The target is a Clp R domain-containing protein from an unclassified Mycobacterium.

Target sequence: MFERFTETARQSIVGSQREAKSLNQASVGAELLLVSVLDQPDPILGPILESHGINAAAVRGRIWAVCDAGGETPSGHIPFSPEVKKALELSLRESLGLGHTEIGPLHLLLGVLAEGDNAGVQTLRDLNVDVAALTRELKTRAG

Starting nanobody (the binder), numbered sequentially along the chain: QVQLVESGGGLVQPGRSLRLSCAASGYNIKFSRKAWYRQAPGKQRELVASINHHGVTNYADSVKGRFTISRDNGKNTVYLQMNSLKPEDTAVYYCNVGRGLYWGQGTQVTVSS

Structure prediction before any mutation:
Amino acid sequence: MFERFTETARQSIVGSQREAKSLNQASVGAELLLVSVLDQPDPILGPILESHGINAAAVRGRIWAVCDAGGETPSGHIPFSPEVKKALELSLRESLGLGHTEIGPLHLLLGVLAEGDNAGVQTLRDLNVDVAALTRELKTRAG
Amino acid sequence: QVQLVESGGGLVQPGRSLRLSCAASGYNIKFSRKAWYRQAPGKQRELVASINHHGVTNYADSVKGRFTISRDNGKNTVYLQMNSLKPEDTAVYYCNVGRGLYWGQGTQVTVSS
């Protein structure tokens, strides 16, 4: 699976680990993967996010408003949450369904949206993002 | 819109137990920090217990070993089990979701002979 990742998708994964560590989280949540995807430059994803009113600062602000800035951080590597593991599986399915050979930040976002029951999707809804409309546009522009 | 409704408060004798509930509507609390605060007359509101969406808990020193915070995501509800109650636990107890984002109206707990 990870061998299919583009460099910016790999940077999204690395960024999500860094975010989890800085917030003393026991696992990498979908909201942290989301914000790390939003940090990546992408000529297709960026304009779509802007048209839907989505930016990394607003997402981070909401995450901070609702989540706990944790207690003790476990030493070593922070595991992915079950929701993120599923989102990563779905990102591969989204890429293959679009006829693509690689998994980029756009596919990671589609995976988070397809998993659906996670803190990333909740954050977008709290910011009044029309998740269904976003999903449709992402698939249209990718395909 | 978003409502947090506390229940389970009351008057009890020292050494007894109470279980507080906070039912949320209009907002899915599964992914948020959930907490109980309390405020006694003439005192500042203080954190009693918190639980994050991973299940990590924190407790005020004055309640450790006696109180347990828990949640039921299916019922969109957070609980506080209060055992071995002392007169010093007398306060209005408030449910909080997020980092001060949403608050309930409070439920009175009175521990008295």

All structures and binding effects here are computed estimates that only experiments could confirm.

## Variant 1

Once p.Arg33Thr + p.Ser50Pro is in the sequence, predicted affinity is far lower than for the starting design, which remains the baseline. Binder Arg33, in CDR1, originally forms a backbone hydrogen bond with target Val66 and packs against target Asp68, which Ser50 in CDR2 only grazes. The variant cannot be placed reliably on the target. Threonine may be too short to cover Asp68, and proline may distort the binder's strand.

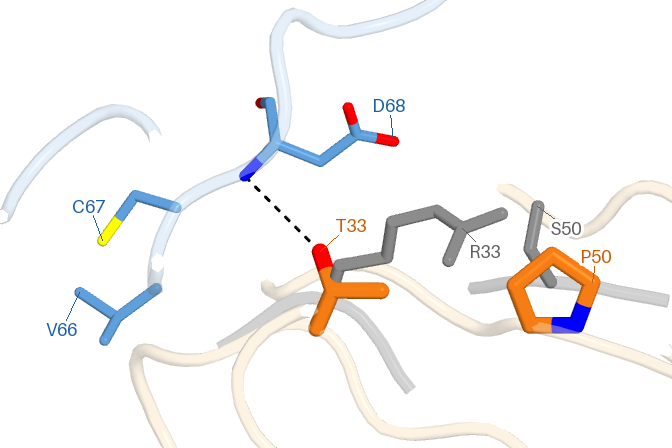
The p.Arg33Thr + p.Ser50Pro sites near target Val66, Cys67 and Asp68, with old side chains in gray, new ones in orange and target residues in blue. Dashes in these pictures mark polar contacts in a single prediction; the text goes by what most predictions agree on, which may be fewer bonds.

## Variant 2

If the binder takes on p.Phe31Tyr + p.Arg33Leu + p.Leu101Glu, its predicted engagement is severely impaired. In the baseline, Phe31 in CDR1 rests on target Asp117, Asn118 and Ala119, while Leu101 in CDR3 brushes target Arg62, Ala65 and Val66. No dependable binding geometry emerges. An added hydroxyl at 31, lost positive charge beside target Asp68 and a new acid at 101 could each contribute.

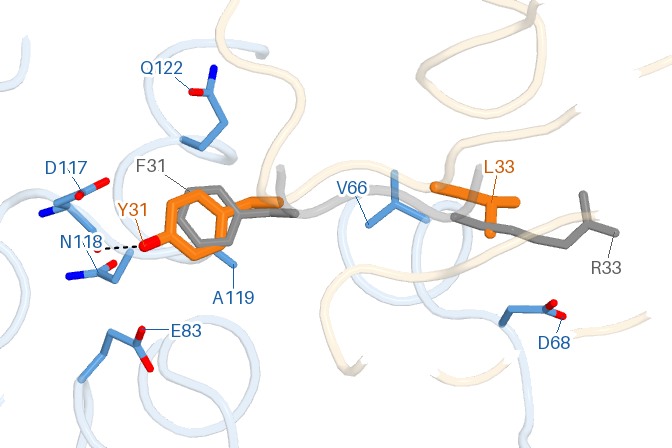
The p.Phe31Tyr and p.Arg33Leu sites with target Val66, Asp68 and Asp117 to Ala119.

## Variant 3

The p.Phe31Val + p.Leu101Trp form of the binder is predicted to grip the target far less tightly. Its position is too uncertain to assign contacts. Valine probably cannot span the target's Asp117 to Ala119 surface as the phenyl ring does, and tryptophan adds bulk where leucine makes only glancing contact.

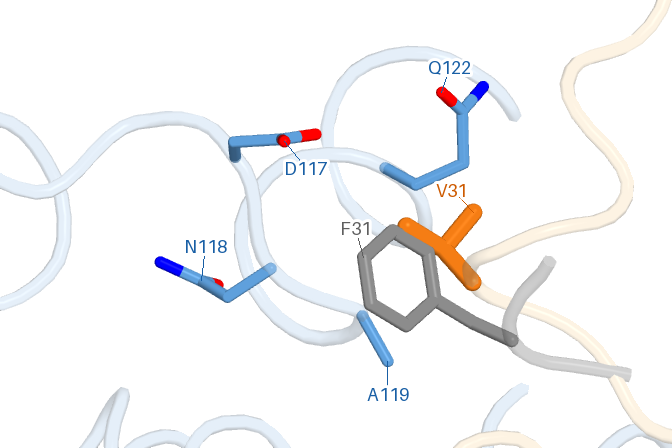
The p.Phe31Val site with target Asp117, Asn118, Ala119 and Gln122.

## Variant 4

For p.Lys30Arg + p.His54Tyr + p.Val56Gly, the predicted binding outlook is positive, and this variant becomes the baseline. In CDR1, Lys30 forms a salt bridge with target Asp117, whereas Arg30, with its broader charged group, also reaches target Glu83. In CDR2, the hydrogen bond from His54 to target Ser27 gives way to packing by Tyr54. Neither residue at binder position 56 contacts the target steadily. Wider charge pairing and a larger ring are plausible benefits, but their effects are not separated.

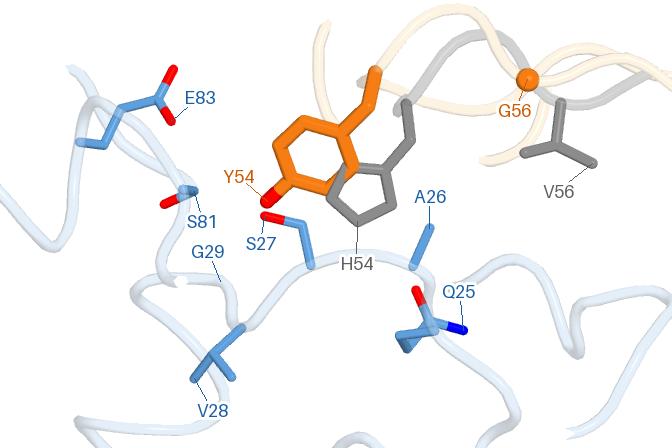
The p.His54Tyr and p.Val56Gly sites with target Gln25 to Gly29, Ser81 and Glu83.

## Variant 5

The pair p.Phe31Leu + p.Tyr102Leu greatly weakens predicted binding. Baseline Phe31 covers target Asp117, Asn118, Ala119 and Gln122, but leucine retains only Asn118 and Gln122. In CDR3, Tyr102 loses its hydrogen bond to target Arg62, which a leucine side chain cannot make. Binder Tyr27 also stops packing on target Gln122 and Asp126, and binder Asn28 loses its backbone hydrogen bond to Gln122. New contacts, including a salt bridge from binder Arg33 and a hydrogen bond from Ser50 to target Asp68, apparently do not compensate.

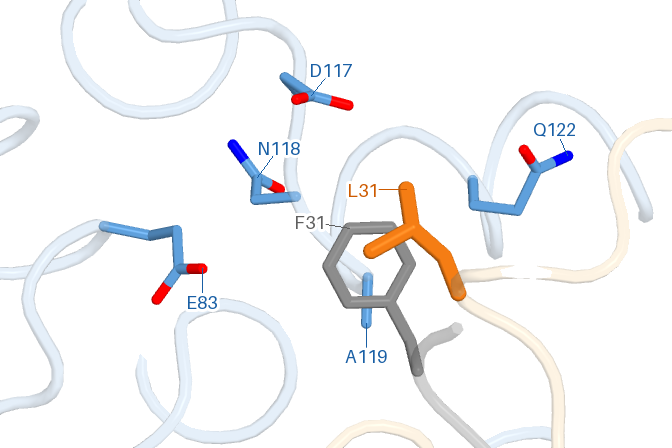
The p.Phe31Leu site with target Asp117 to Ala119 and Gln122.

## Variant 6

With p.Phe31Tyr + p.Leu101Ala in the sequence, affinity is expected to be much lower, and no trustworthy complex results. Tyrosine keeps the ring that lies on target Asp117 to Ala119, but its hydroxyl may fit poorly. Alternatively, binder Leu101 may support CDR3 more than its light target contacts suggest. As in variant 2, both positions change together.

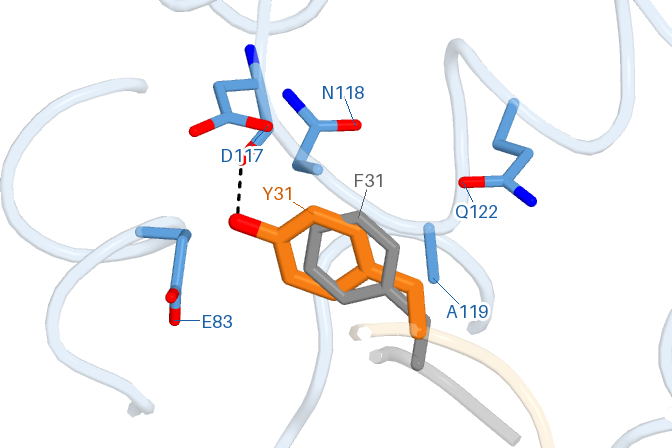
The p.Phe31Tyr site with target Glu83, Asp117 to Ala119 and Gln122.

## Variant 7

If the binder adopts p.Asn28Thr + p.Arg30Lys + p.Gly56Ser, its engagement will likely be preserved at about the same level, and the baseline stays. In CDR1, Asn28 hydrogen-bonds through its backbone to target Gln122, whereas Thr28 hardly reaches it. Binder Tyr27 also loses its hydrogen bond to Gln122. Lys30 keeps the salt bridge to target Asp117 but not to Glu83, and Ser56 has no stable target contact. The lost interactions therefore appear dispensable.

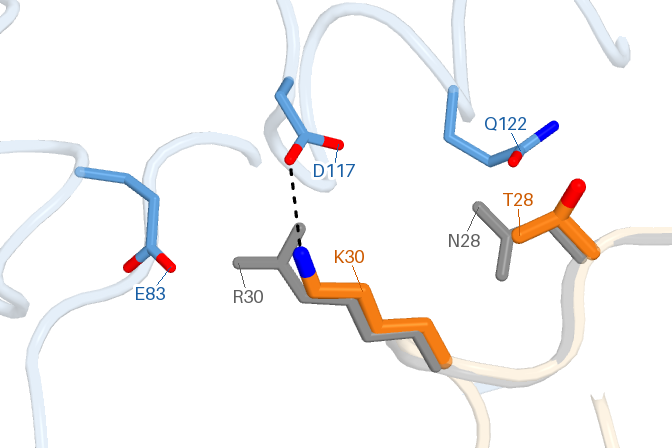
The p.Arg30Lys and p.Asn28Thr sites with target Glu83, Asp117 and Gln122.

## Variant 8

The p.Tyr27Pro + p.Asn52Ser form holds the target far less tightly in the prediction. Baseline Tyr27, in CDR1, hydrogen-bonds to target Arg62, Gln122 and Asp126 and packs on the latter two, while Asn52 in CDR2 packs on target Asp68. The variant's placement is unresolved. Proline has neither the reach nor the hydroxyl of tyrosine, and serine shortens the side chain facing Asp68.

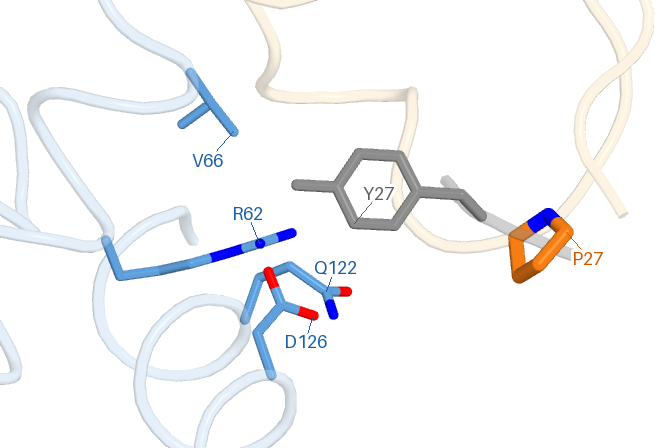
The p.Tyr27Pro site with target Arg62, Val66, Gln122 and Asp126.

## Variant 9

The computed outlook for p.Tyr27Gly + p.Ser50Asp + p.Leu101Phe is strongly negative, with no reliable bound arrangement. Glycine removes the side chain that links target Arg62 and Asp126. Binder Asp50 could be repelled by target Asp68, which the serine lightly touches, and Phe101 enlarges a marginal contact residue.

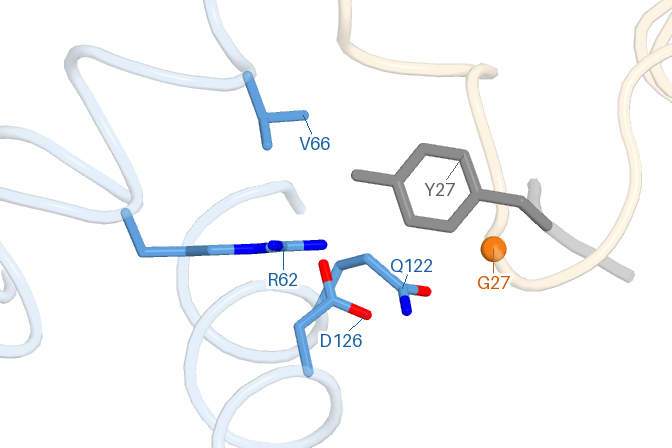
The p.Tyr27Gly site with target Arg62, Val66, Gln122 and Asp126.

## Variant 10

The combination p.Asn28Pro + p.Arg30Lys improves predicted binding and becomes the baseline. Pro28 packs against target Gln122 in place of the backbone hydrogen bond from Asn28. Lys30 pairs with target Asp117 but gives up Glu83. Binder Tyr27 loses its hold on Gln122, and binder Tyr54 stops packing on target Ser27, although it hydrogen-bonds there.

Because p.Arg30Lys also occurs in the neutral variant 7, proline is the likelier contributor, though it is not tested alone. Its ring may stiffen CDR1 while offering a compact packing surface.

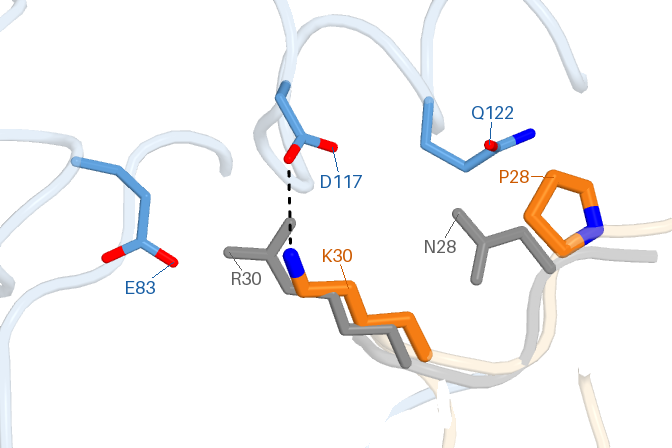
The p.Arg30Lys and p.Asn28Pro sites with target Glu83, Asp117 and Gln122.

## Variant 11

Once p.Pro28Asn + p.Phe31His + p.Tyr54His is introduced, predicted affinity is lower. Asn28 only skims target Gln122, where proline packs. His54 replaces the tyrosine's hydrogen bond to target Ser27 with faint contacts to target Ser27 and Ser81. His31 retains the phenylalanine's packing partners and adds a hydrogen bond to target Asp117, and binder Tyr27 regains its bond to Gln122. These polar gains seemingly fail to offset the looser fit elsewhere.

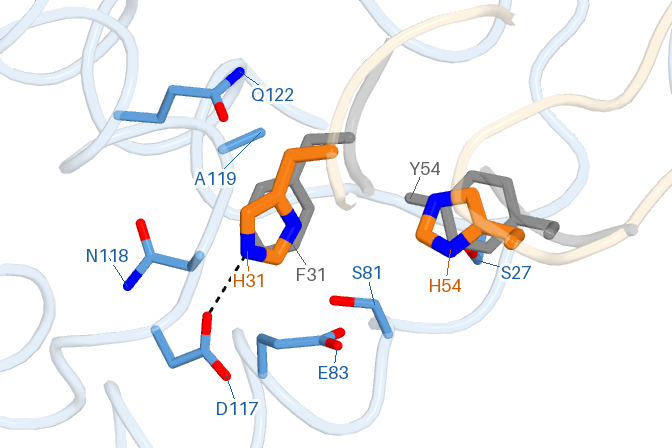
The p.Phe31His and p.Tyr54His sites with target Ser27, Ser81, Asp117 to Ala119 and Gln122.

## Variant 12

If the binder takes on p.Tyr27Asn + p.Pro28Phe + p.Phe31Tyr, its engagement will likely be heavily impaired. These mutations all alter CDR1, and the modelled complex is too uncertain to interpret. Asparagine is polar but probably too short to join target Arg62 and Asp126. Phe28 puts a bulky ring where proline meets target Gln122, and Tyr31 again adds a hydroxyl near target Asp117 to Ala119.

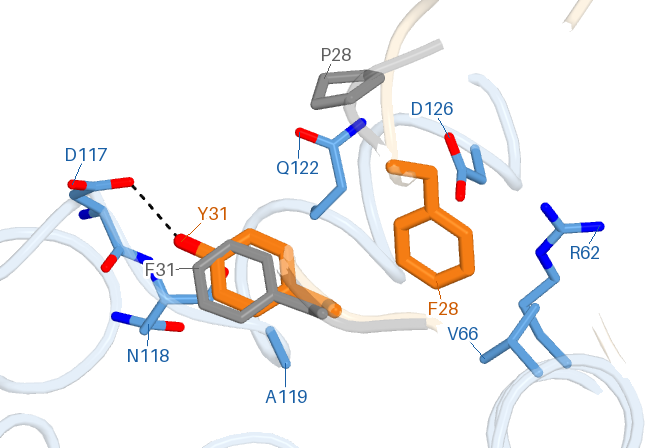
The p.Phe31Tyr and p.Pro28Phe sites with target Arg62, Asp117 to Ala119, Gln122 and Asp126.

## Variant 13

The p.Ser50Tyr + p.Asn52Arg + p.Arg99Val form is expected to grip less tightly. Binder Arg52 turns packing on target Asp68 into a salt bridge, and Tyr50 grazes Asp68, where Ser50 now has no steady contact. In CDR3, baseline Arg99 hydrogen-bonds to the backbone of target Trp64 and packs on target Trp64, Ala65 and Cys67. Valine keeps the backbone bond to Ala65 and packs on Ala65, Cys67 and Asp68, but loses Trp64 entirely. That loss may outweigh the new charge pair.

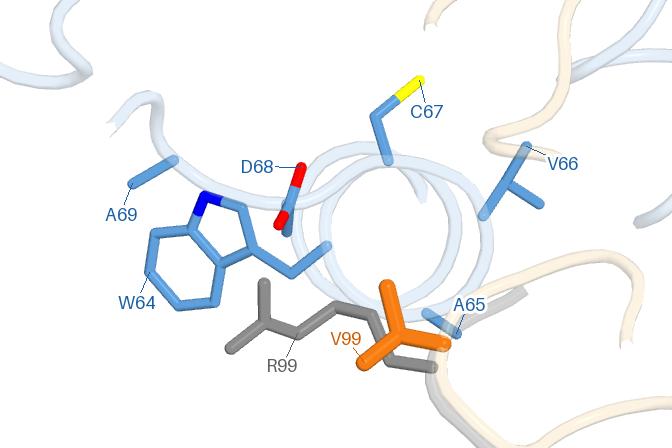
The p.Arg99Val site with target Trp64 to Ala69.

## Variant 14

For p.Tyr27Thr + p.Arg33Asn + p.Ser50Gly, the predicted outlook is very unfavorable, and the binder has no well-defined placement. Thr27 shortens the side chain reaching target Arg62 and Asp126, while Asn33 removes length and positive charge beside target Asp68. Binder Ser50 has no steady contact to lose, so any effect of glycine is probably indirect.

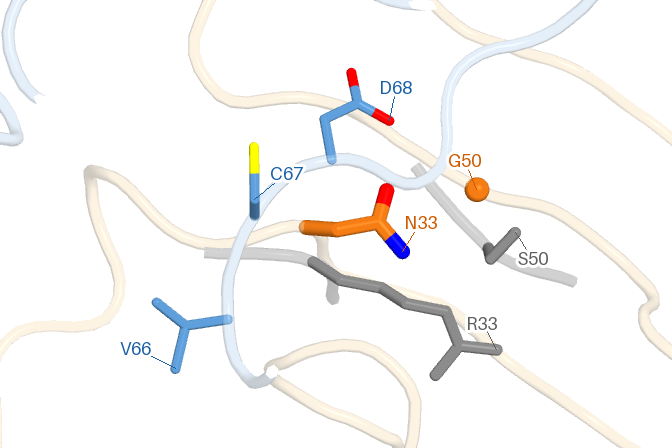
The p.Arg33Asn and p.Ser50Gly sites with target Val66, Cys67 and Asp68.

## Variant 15

The pair p.Tyr27Trp + p.Phe31Thr sharply weakens predicted binding and leaves the bound geometry uncertain. Tryptophan is aromatic but lacks the hydroxyl suited to bonding with target Arg62 and Asp126. Threonine offers little surface to cover target Asp117 to Ala119 and Gln122. Either change could account for the result.

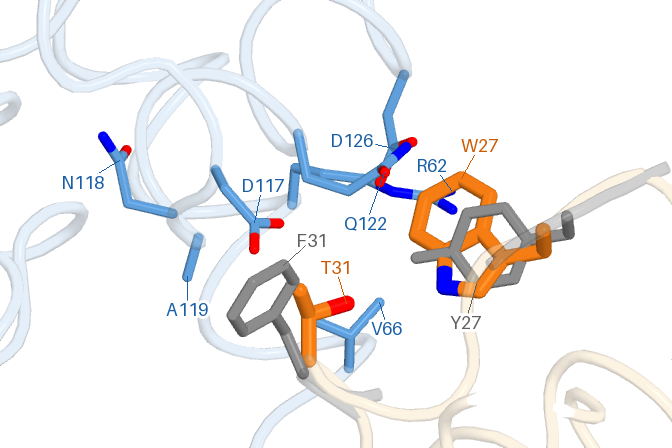
The p.Phe31Thr and p.Tyr27Trp sites, laid onto the baseline pose, with target Arg62, Asp117 to Ala119, Gln122 and Asp126.

## Variant 16

With p.Phe31His + p.Tyr54His in place, computed affinity is lower. His31 hydrogen-bonds to the side chain and backbone of target Asp117 but no longer packs on it. His54 loses the hydrogen bond to target Ser27 and only brushes the surrounding surface, while binder His53 gains a hydrogen bond to target Glu31 and packing on target Cys67. Binder Pro28 is retained, so the histidine pair from variant 11 suffices for a predicted loss, although neither histidine is isolated.

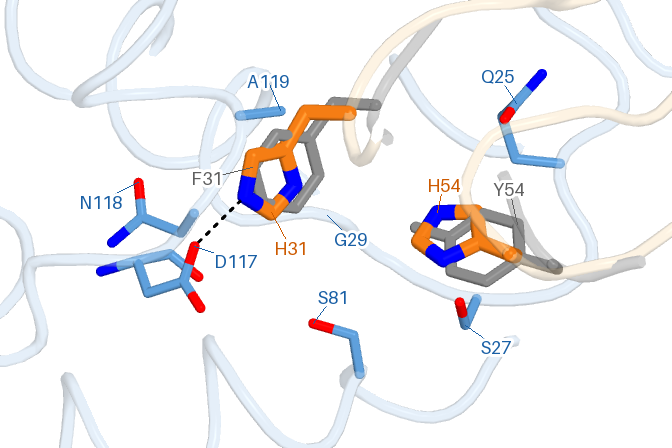
The p.Phe31His and p.Tyr54His sites with target Ser27, Gly29, Ser81 and Asp117 to Ala119.

## Variant 17

If the binder acquires p.Pro28Met + p.Leu101Phe, its predicted engagement is greatly impaired, and no credible placement is found. Methionine removes the proline's backbone constraint beside target Gln122. Phenylalanine may crowd target Arg62, Ala65 and Val66, but Leu101 touches them so lightly that its contacts do not explain a loss this large.

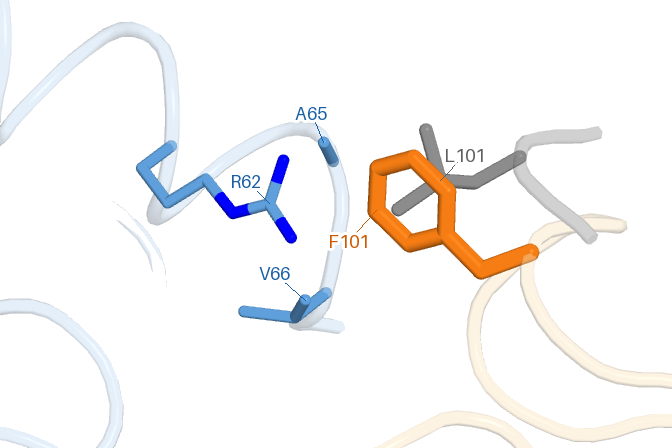
The p.Leu101Phe site with target Arg62, Ala65 and Val66.

## Best design and target preferences

Variant 10 is the best design overall, carrying p.Asn28Pro + p.His54Tyr + p.Val56Gly relative to the start. Its predicted binding is far better than that of the starting design, and its modelled interface is moderately confident.

Final sequence: QVQLVESGGGLVQPGRSLRLSCAASGYPIKFSRKAWYRQAPGKQRELVASINHYGGTNYADSVKGRFTISRDNGKNTVYLQMNSLKPEDTAVYYCNVGRGLYWGQGTQVTVSS

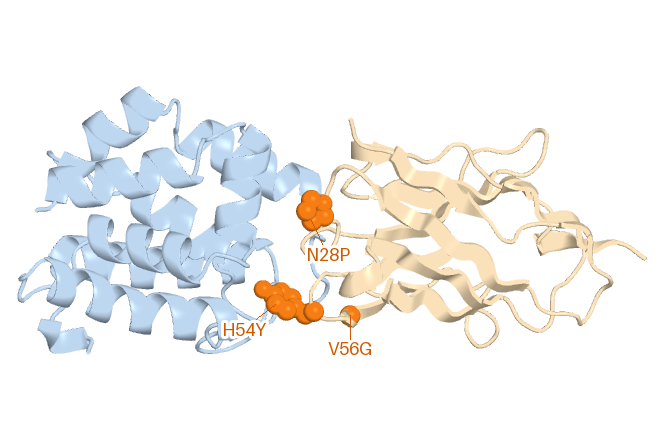
The whole final complex, with the target in pale blue, the binder in pale orange and side chains that differ from the start as orange spheres.

No mutation is tested alone, so these preferences are inferred from combinations. In CDR1, the predictions favor Tyr27 bonding to target Arg62 and Asp126, a compact Pro28 against target Gln122, and the nonpolar ring of Phe31 over target Asp117 to Ala119 and Gln122. Position 30 suits a positive charge for target Asp117, with lysine sufficient. Arg33 pairs through its backbone with target Val66 and lays a long side chain on target Asp68.

In CDR2, the favored design has Asn52 on target Asp68, His53 bonded to target Glu83 and Tyr54 bonded to target Ser27, while position 56 appears to tolerate small residues. In CDR3, the predictions favor a long, hydrogen-bonding Arg99 along target Trp64, Ala65 and Cys67, and the Tyr102 hydroxyl near target Arg62.

The predictions argue against replacing binder Tyr27, Phe31 or Arg33, even with similar residues. They also discourage changing Ser50 or Leu101, since every variant that does so fares worse despite their minimal target contact. Added hydrogen bonds or salt bridges are not favored when they come at the cost of established packing.